Interface edits in a minibinder for galactose-1-phosphate uridylyltransferase

Target, galactose-1-phosphate uridylyltransferase: MPELRKDMLTGRWVIISTERSRRPDDFRPSAPAEIRRENLAFCPFCPGNEAKTPPEVYSTRDDDSKPDEPGWKIRVVPNKFPALTPGPLPPRKTRGSYQWMAGVGIHEVIIENPDHNVEMVDLPLDHLAEIIKVYRQRTIAIEQQFHYQYVQIFKNKGQEAGASLSHPHSQIIATPIVPKRIKEEVYGAERLFRNSFRECAICRQLREELQSGERLVFENESFVVMTPFASRFPFEMTIVPKRHSAFFRQIADEEIALLAEALKQALNRLKAQLSDPPFNLVFHQAPNPQVAEKAWPGIDYYYHWHLEILPILTKVAGFELGTGFYINPVPPESAAGYLRKDEQSKS

Starting binder: DVNKKVEELKKMGLLELKHGNLLALAWIQQENDYVAWFVFAFEKLKNGKYKKRDTKDLFFDAKKPRKKQLKEAKKEGKKLLKKVEKRIEKE

Modelled complex:
């Protein structure tokens, strides 16, 4: 008998297969979708090709090399074909029932490391921690201007997940309006907070999930990796900080290494169990503090930032697109069971 | 469970105000530069169990001394209990 499960924050329902669950081996990759190999001489993200990108806005380096020269460890550039472009606050325009505005925003690419062939999961922990520091630095810098109301950090790994270039990278898009998906989480978190004893719903959920362990994948001192109760995608994971905070930018320096560990653990387990599948990695954080505190008084107390890892193992089609429902053929409890196995015990 | 929460809040000992069968208890949380006091009003029923009636949220600059925060929370807690009392009388 399939099961309908409700997402605690958004109120969205998902269909979970509980009677006939699929297994990791059921998600055989189709013949490898070869991303056509870029000619490495033309890969704009490789060292030596810095002139093929717009000038860098930020980088980390261990040497005295100059901006836009080889020697960087992590390099941040504007996207050459941006979804939104920087500028002053655009007016909202209205004509009858319709509204529009100029596409003002930020769109940056974070080139995660100089080696074209080293994926995020295979980076040393210190390097992954440095990437997380770059995510924090860019968020703070962009949020200096209040009209960049929401900063979305994300990564698409693999062509089926939307990566157009094979050199590993992350992206940041800052939008001039708060996305509907984020508003839904904020409103849901606020409602749960008010309908309880002023306890953050995610803090409560973490306590319950740690007690039961049913959907737990990994835990360290500061972070929990788990499969959500109302998972939309097979083997979906979330990484949640144990310390209550609405804003990713407030991550403490000592927590960054622990986030790097948790992220590497989640990605290694995904790689081991599912033969390195394509995935999206997305941050969910509160909107820019300059606007969030006015729009959502008390948001510091009821919102709780988190990451989502969304493996691309099934196709979203007409039912999902038409209804907003998701169908997950893998119960999250089963997915967590598989993801807890280490490589030596995999069979 | 309301009764379990009342016992937890009593153990914290931050605020306890009584007004007839009404009880105000509180807990606090600091985020960034602000401290929130969450003041709950409970009604003790004839069977000895509690019912949650209302909540008042107070926000203070974290630099404000705790003694002054408490003084304001007591004042607002007393107002909250009187408000709840009037509401119950209309029922």
């Amino acid at each position: 008998m399939p099961e309908l499960r409700k997402d605690m924050l958004t109120g969205r329902w998902v269909i979970i297969s509980t009677e006939r669950s699929r297994r990791p081996d059921d998600f055989r990759p189709s013949a490898p979708a070869e991303i056509r190999r870029e000619n490495l001489a033309f890969c704009p993200f490789c060292p030596g090709n810095e002139a093929k990108t717009p000038p860098e806005v930020y980088s980390t380096r261990d040497d005295d090399s100059k901006p836009d020269e080889p020697g960087w460890k992590i390099r941040v550039v504007p996207n050459k074909f941006p979804a939104l472009t920087p500028g002053p606050l655009p007016p909202r325009k209205t004509r009858g029932s319709y509204q529009w505005m100029a596409g003002v925003g930020i769109h940056e690419v974070i080139i995660e490391n100089p080696d074209h062939n080293v994926e995020m999961v295979d980076l040393p922990l210190d390097h992954l921690a440095e990437i997380i520091k770059v995510y924090r630095q860019r968020t703070i810098a962009i949020e200096q201007q209040f009209h960049y109301q929401y900063v979305q950090i994300f990564k698409n790994k693999g062509q089926e997940a939307g990566a157009s270039l094979s050199h590993p990278h992350s992206q940041i898009i800052a939008t001039p309006i708060v996305p509907k998906r984020i508003k839904e989480e904020v409103y849901g978190a606020e409602r749960l907070f008010r309908n309880s004893f002023r306890e953050c719903a995610i803090c409560r959920q973490l306590r319950e999930e740690l007690q039961s362990g049913e959907r737990l994948v990994f835990e360290n001192e500061s972070f929990v990796v788990m499969t959500p109760f109302a998972s939309r995608f097979p083997f979906e994971m979330t990484i949640v900080p144990k310390r209550h905070s609405a804003f990713f930018r407030q991550i403490a320096d000592e927590e960054i290494a622990l986030l790097a560990e948790a992220l590497k653990q989640a990605l290694n387990r995904l790689k081991a169990q599912l033969s390195d599948p394509p995935f999206n990695l997305v941050f969910h954080q509160a909107p820019n503090p300059q606007v969030a505190e006015k729009a959502w008084p008390g948001i510091d107390y009821y919102y709780h930032w988190h990451l989502e890892i969304l493996p691309i193992l099934t196709k979203v089609a007409g039912f999902e697109l038409g209804t907003g429902f998701y169908i997950n053929p893998v119960p999250p409890e089963s997915a967590a069971g598989y993801l807890r196995k280490d490589e030596q015990s995999k069979s | 469970d309301v009764n379990k929460k009342v016992e937890e809040l009593k153990k914290m000992g931050l605020l306890e105000l009584k007004h007839g069968n009404l009880l105000a208890l509180a807990w606090i949380q600091q985020e960034n530069d602000y401290v929130a006091w969450f003041v709950f009003a409970f009604e003790k029923l004839k069977n000895g169990k509690y019912k949650k009636r209302d909540t008042k949220d107070l926000f203070f600059d974290a630099k404000k001394p705790r003694k002054k925060q408490l003084k304001e929370a007591k004042k607002e807690g007393k107002k909250l209990l009187k408000k709840v009392e009037k509401r119950i009388e209309k029922e």

All structures and outcomes below were predicted by computation, and none was checked by experiment.

1. The first candidate changed Y to K at position 34, in binder strand 3, and was predicted to be beneficial. Both residues made a backbone hydrogen bond to target Y301, while binder N32 lost its hydrogen bond to target D300. These contacts did not explain the gain, though a positive side chain may have suited the acidic target residues nearby. This candidate became the baseline.

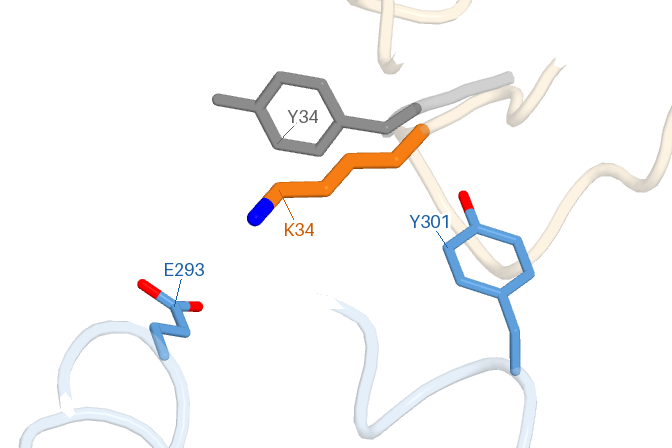
Y to K at binder position 34, with the old side chain in gray, the new one in orange, and target E293 and Y301 in blue. In every panel, a dashed line is a polar contact in that particular model; the text follows the consensus of the predictions, so the two can differ.

2. An edit of F to Y at position 42, also in strand 3, was predicted to be deleterious. The phenylalanine had rested against target F197, which the tyrosine only grazed. Binder W27 also lost its hydrogen bond to the F197 backbone and its contact with target R198. The added hydroxyl may have unsettled the local packing, and F42 was kept.

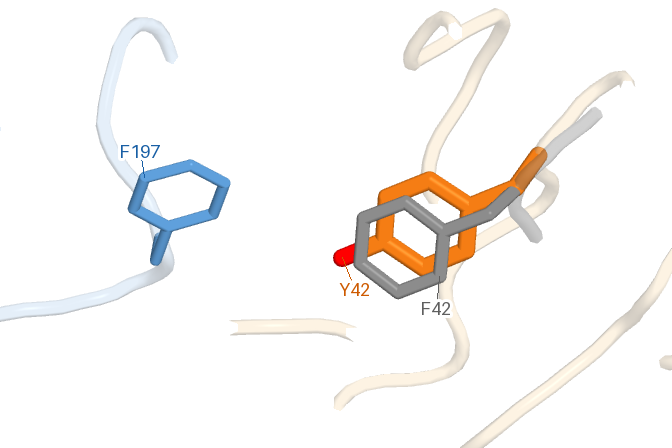
F to Y at binder position 42, beside target F197.

3. Two edits came together, E to V at position 31 in strand 2 and K to H at position 52 in strand 4, and the pair was predicted to be beneficial. V31 kept the glutamate's contacts with target H244 and Y301 but no longer met D300. H52 still lay against target F197, without the lysine's hydrogen bond to the target S196 backbone or its positive charge near R198. Binder K34 lost its backbone hydrogen bond to Y301. Either edit could have eased repulsion between like charges, but their effects were not separated. Both entered the baseline.

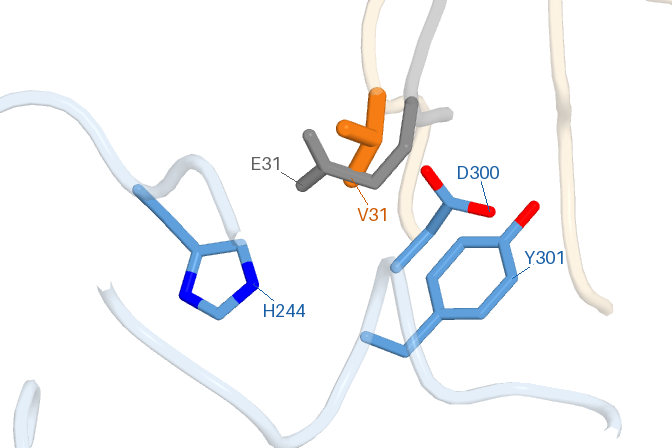
E to V at binder position 31, with target H244, D300 and Y301.

4. Changing F to Y at position 59, in strand 4, was predicted to be neutral. Either ring lay against target G298 and Y301, so the hydroxyl appeared to be tolerated without adding anything. The baseline retained F59.

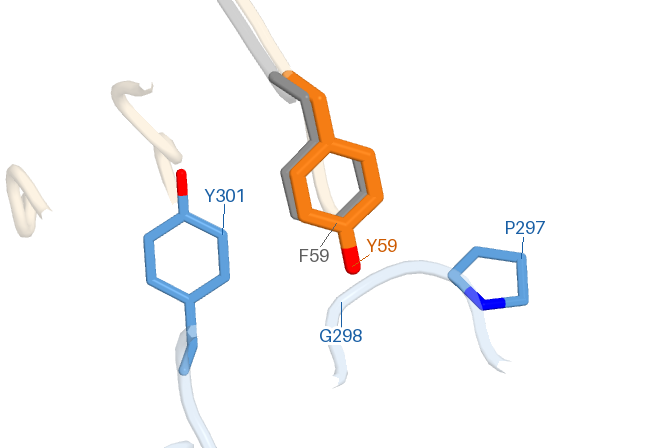
F to Y at binder position 59, near target P297, G298 and Y301.

5. For V to N at position 31, the predicted effect was strongly deleterious. The asparagine stayed against target Y301 and formed a hydrogen bond to the target D300 backbone, but gave up the valine's contact with target H244. That bond may not have repaid the lost packing and the cost of drawing an amide out of water. V31 stayed.

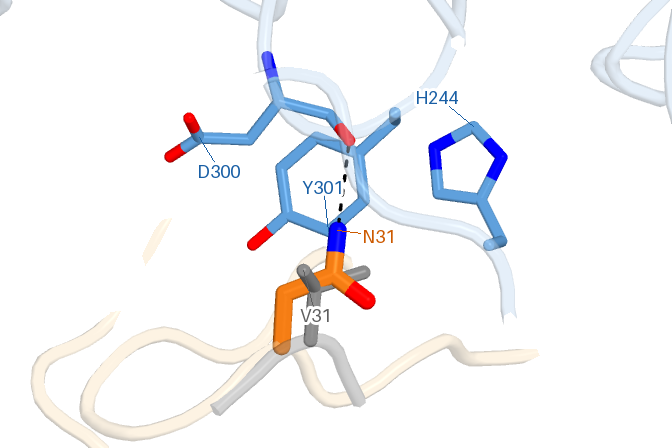
V to N at binder position 31, with target H244, D300 and Y301.

6. At the same site, V to F at position 31 was predicted to be strongly deleterious. Phenylalanine touched target H244 and Y301 just as valine had, so the contacts alone gave no reason. The ring may have been too bulky for a space that suited a small, branched side chain. The baseline was unchanged.

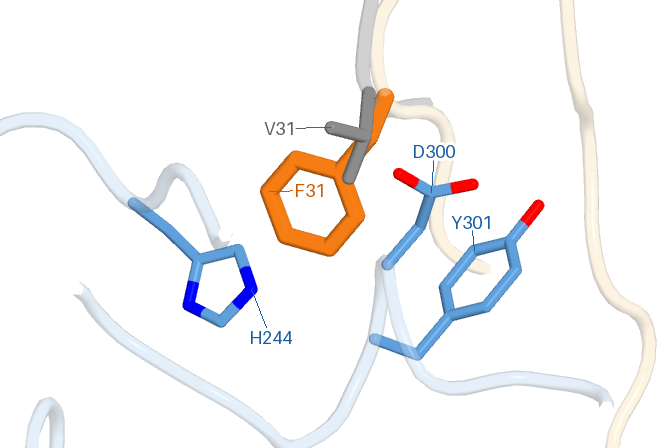
V to F at binder position 31, alongside target H244, D300 and Y301.

7. The candidate with F to Y at position 40, in strand 3, was predicted to be deleterious. Y40 preserved the packing against target F197 and R198 and added a hydrogen bond to the F197 backbone. Binder W27 lost its own bond to that backbone, while binder K34 gained contact with target D300. The tyrosine may simply have displaced an existing hydrogen bond donor, and the edit was dropped.

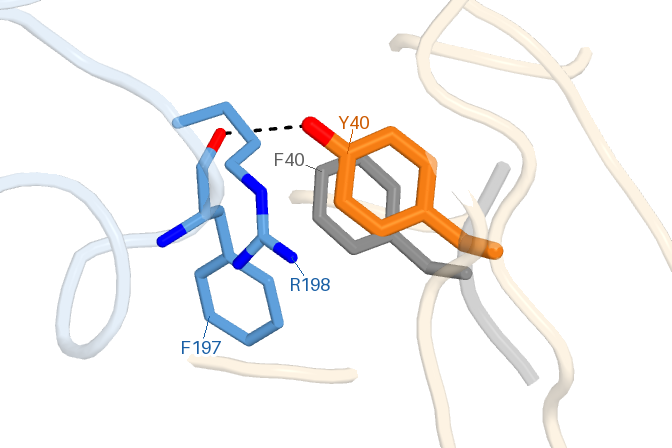
F to Y at binder position 40, with target F197 and R198.

8. In strand 4, T to Y at position 55 was predicted to be deleterious. Both side chains leaned on target R198. Binder D57 gained packing against that arginine, while binder F59 lost touch with target G298, suggesting that the larger residue disturbed its neighbours along the strand. T55 remained.

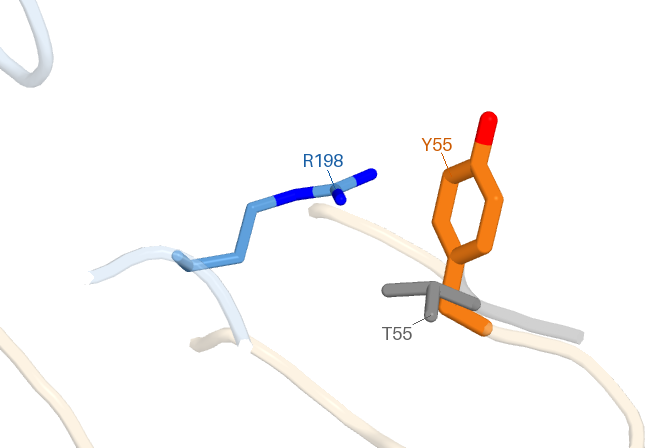
T to Y at binder position 55, beside target R198.

9. This candidate combined D to S at position 57 with F to L at position 59, both in strand 4, and was predicted to be strongly deleterious. D57 had formed a salt bridge with target R198, which the short, uncharged serine hardly reached. L59 held on to target Y301 but not G298. Binder K34 also lost the salt bridges it made in the baseline to target E293 and D300, and binder V35 lost its backbone hydrogen bond to Y301. Lost charge pairing was a plausible cause, though neither edit could be singled out. Neither was kept.

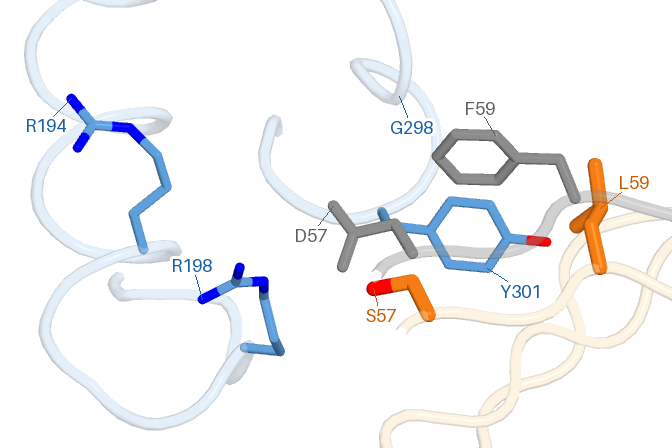
D to S at binder position 57 and F to L at position 59, with target R194, R198, G298 and Y301.

10. Editing Q to N at position 29, in strand 2, gave a neutral prediction. The shorter amide still reached target Y301, and binder K34 picked up packing against target D300. A small difference in length seemed to matter little here, and Q29 stayed in the baseline.

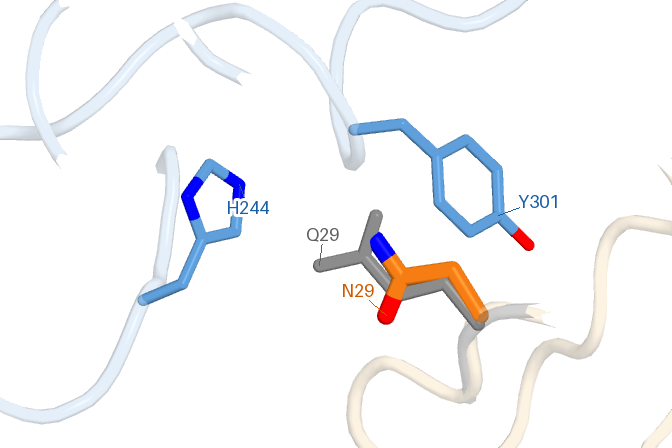
Q to N at binder position 29, near target H244 and Y301.

11. Together, N to Y at position 32, in a loop, and F to D at position 38, in strand 3, were predicted to be severely deleterious. N32 had hydrogen-bonded to target Q250, and F38 had nestled among target F193, R198 and Y301. The edited binder could not be placed reliably on the target, leaving its contacts unknown. A short carboxylate would probably fill an aromatic site poorly, but the loop edit may also have contributed. Both were discarded.

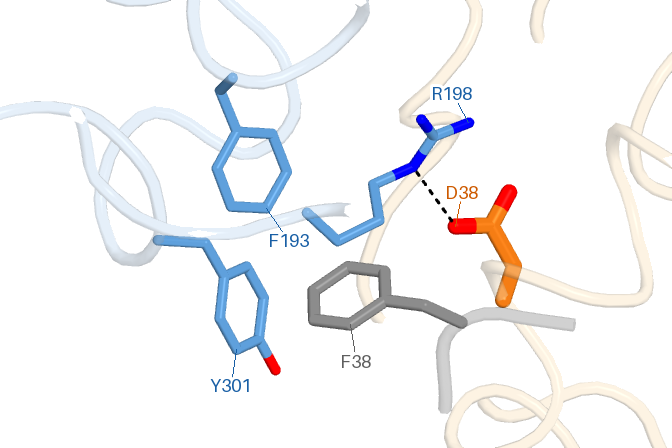
F to D at binder position 38, with target F193, R198 and Y301.

12. Pairing V to K at position 31 with K to I at position 34 was predicted to be strongly deleterious. In the baseline, V31 touched target H244 and Y301, and K34 formed salt bridges with target E293 and D300. No trustworthy arrangement of the new complex emerged. The pair put a long, charged residue at the valine's site and removed the charge needed for those bridges, and either could have mattered. The baseline stood.

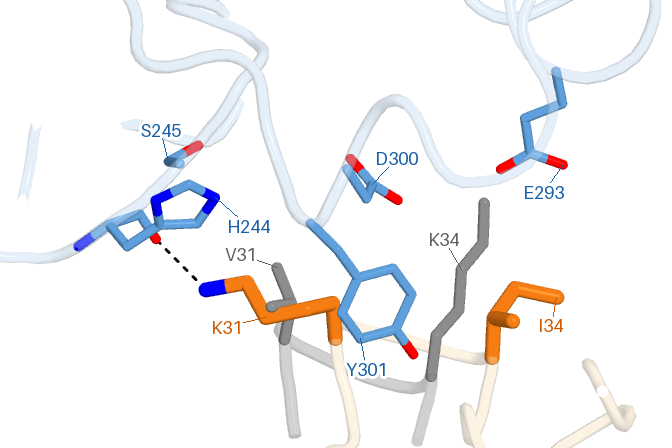
V to K at binder position 31 and K to I at position 34, with target H244, E293, D300 and Y301.

13. In strand 2, W to K at position 27 was predicted to be beneficial. Like the tryptophan, the lysine lay along target R198 and hydrogen-bonded to the target F197 backbone, but it bonded to the R198 backbone as well. Binder K34 gained packing against target D300. A flexible chain ending in an amino group probably reached the carbonyls of this target loop more easily than a rigid indole. K27 joined the baseline.

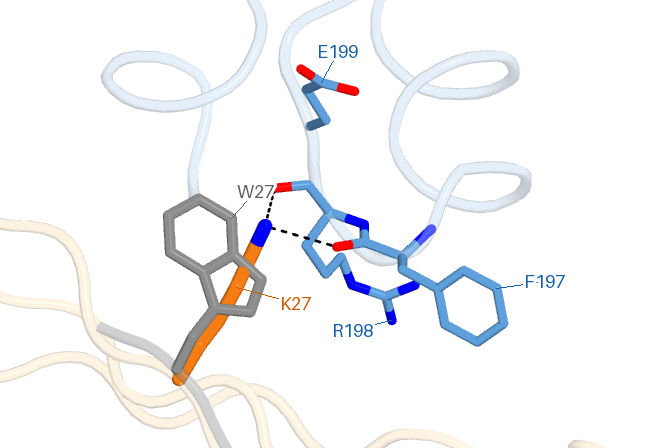
W to K at binder position 27, with target F197, R198 and E199.

14. The combination of F to V at position 40 and H to W at position 52 was predicted to be deleterious. V40 still touched target F197 but fell short of R198, which the phenylalanine had covered. W52 kept the histidine's contact with F197 and extended to target N195, and binder D57 gained packing against R198. The additions may not have made up for the missing ring at position 40, although neither edit was tried alone. Both were set aside.

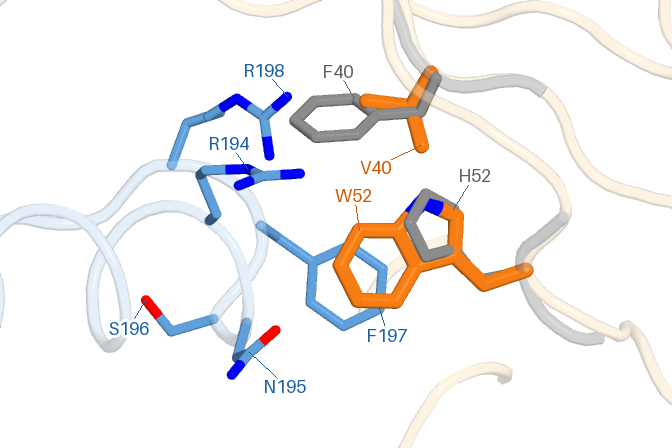
F to V at binder position 40 and H to W at position 52, with target N195, F197 and R198.

15. With N to T at position 32 and A to V at position 36, in strand 3, the prediction was strongly deleterious. T32 scarcely met target Q250, the asparagine's hydrogen bond partner. V36 stayed against target Y301 but lacked the alanine's backbone hydrogen bond to it. Binder K34 traded its packing against target D300 for a backbone bond to Y301, and binder V31 came into contact with D300. Either lost hydrogen bond could have been responsible, and N32 and A36 were retained.

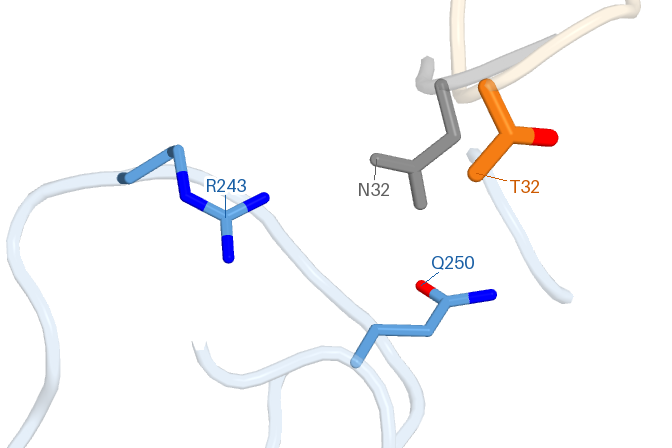
N to T at binder position 32, near target R243 and Q250.

16. A single edit, A to Q at position 36, was predicted to be strongly deleterious. The glutamine still touched target Y301, but the backbone hydrogen bonds to it from binder positions 35 and 36 disappeared. Binder K34 again exchanged packing against target D300 for a backbone bond to Y301. As with valine, a larger side chain may have kept this part of the strand from approaching closely. A36 stayed.

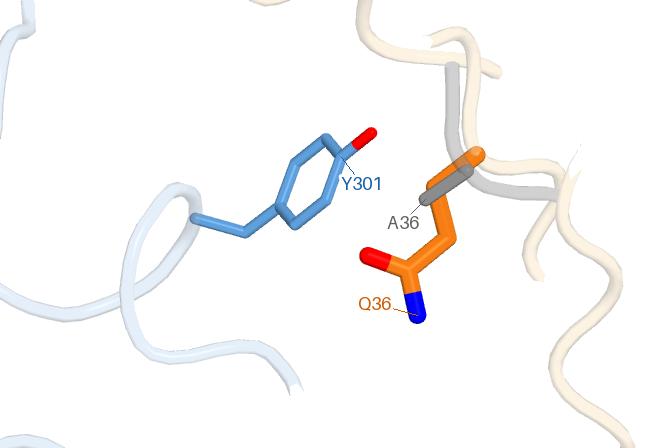
A to Q at binder position 36, beside target Y301.

17. Combining Q to E at position 29 with F to Y at position 40 was predicted to be strongly deleterious. E29 touched target Y301 as the glutamine had. Y40 kept its packing against target F197 and R198 and again bonded to the F197 backbone. Binder D57 gained packing against R198, but binder K27 lost it, and binder F42 parted from F197. The tyrosine alone had cost less on an earlier baseline, so the new negative charge may have added to the harm, though this was not isolated. Neither edit was adopted.

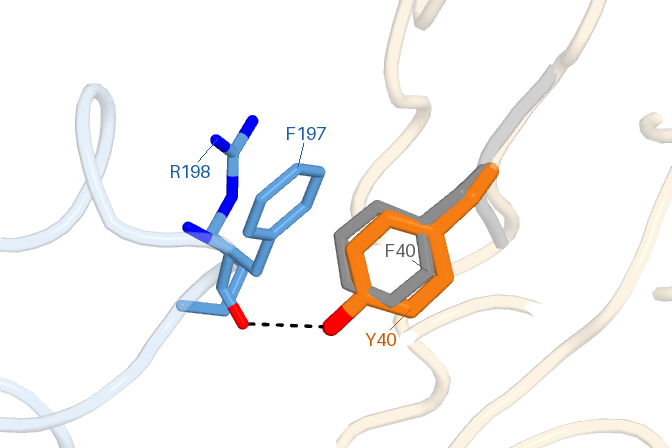
F to Y at binder position 40, alongside target F197 and R198.

The best design overall was candidate 13, carrying W to K at position 27, E to V at position 31, Y to K at position 34 and K to H at position 52. Together these edits were predicted to be strongly beneficial relative to the start, and the interface was modelled with confidence.

Final binder: DVNKKVEELKKMGLLELKHGNLLALAKIQQVNDKVAWFVFAFEKLKNGKYKHRDTKDLFFDAKKPRKKQLKEAKKEGKKLLKKVEKRIEKE

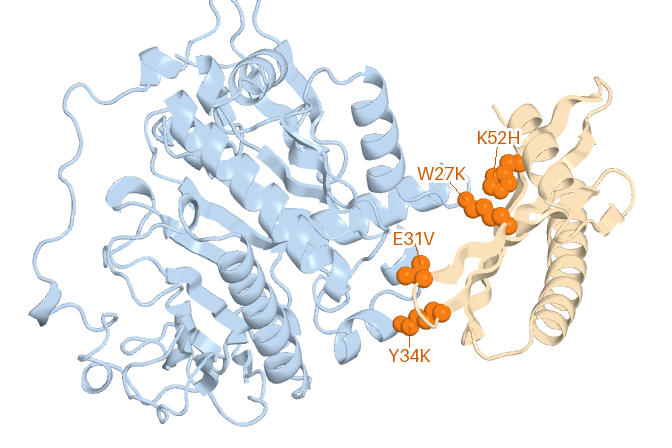
The final complex, with the target in pale blue, the binder in pale orange and the side chains that differ from the start as orange spheres.

The predictions favored a binder sheet covering two target patches, the loop at F197 and R198 and the region around Y301, with binder F38 spanning them. At the loop, they favored phenylalanines at binder positions 40 and 42, a lysine at 27 to bond with the target backbone, and an aspartate at 57 to pair with R198. Threonine was preferred to tyrosine at 55, while histidine at 52 was supported only as part of a pair.

Around target Y301, the preferred binder had a small nonpolar residue at 31, alanine at 36 to allow backbone hydrogen bonds, and an aromatic ring at 59. It also placed a lysine at 34 near target E293 and D300 and an asparagine at 32 toward target Q250, and either amide served at 29. The predictions argued against hydroxyls on the rings at 40 and 42, polar or bulky residues at 31, and added bulk at 36. A new hydrogen bond was not enough to improve a design when it cost existing packing or a neighbour's bond.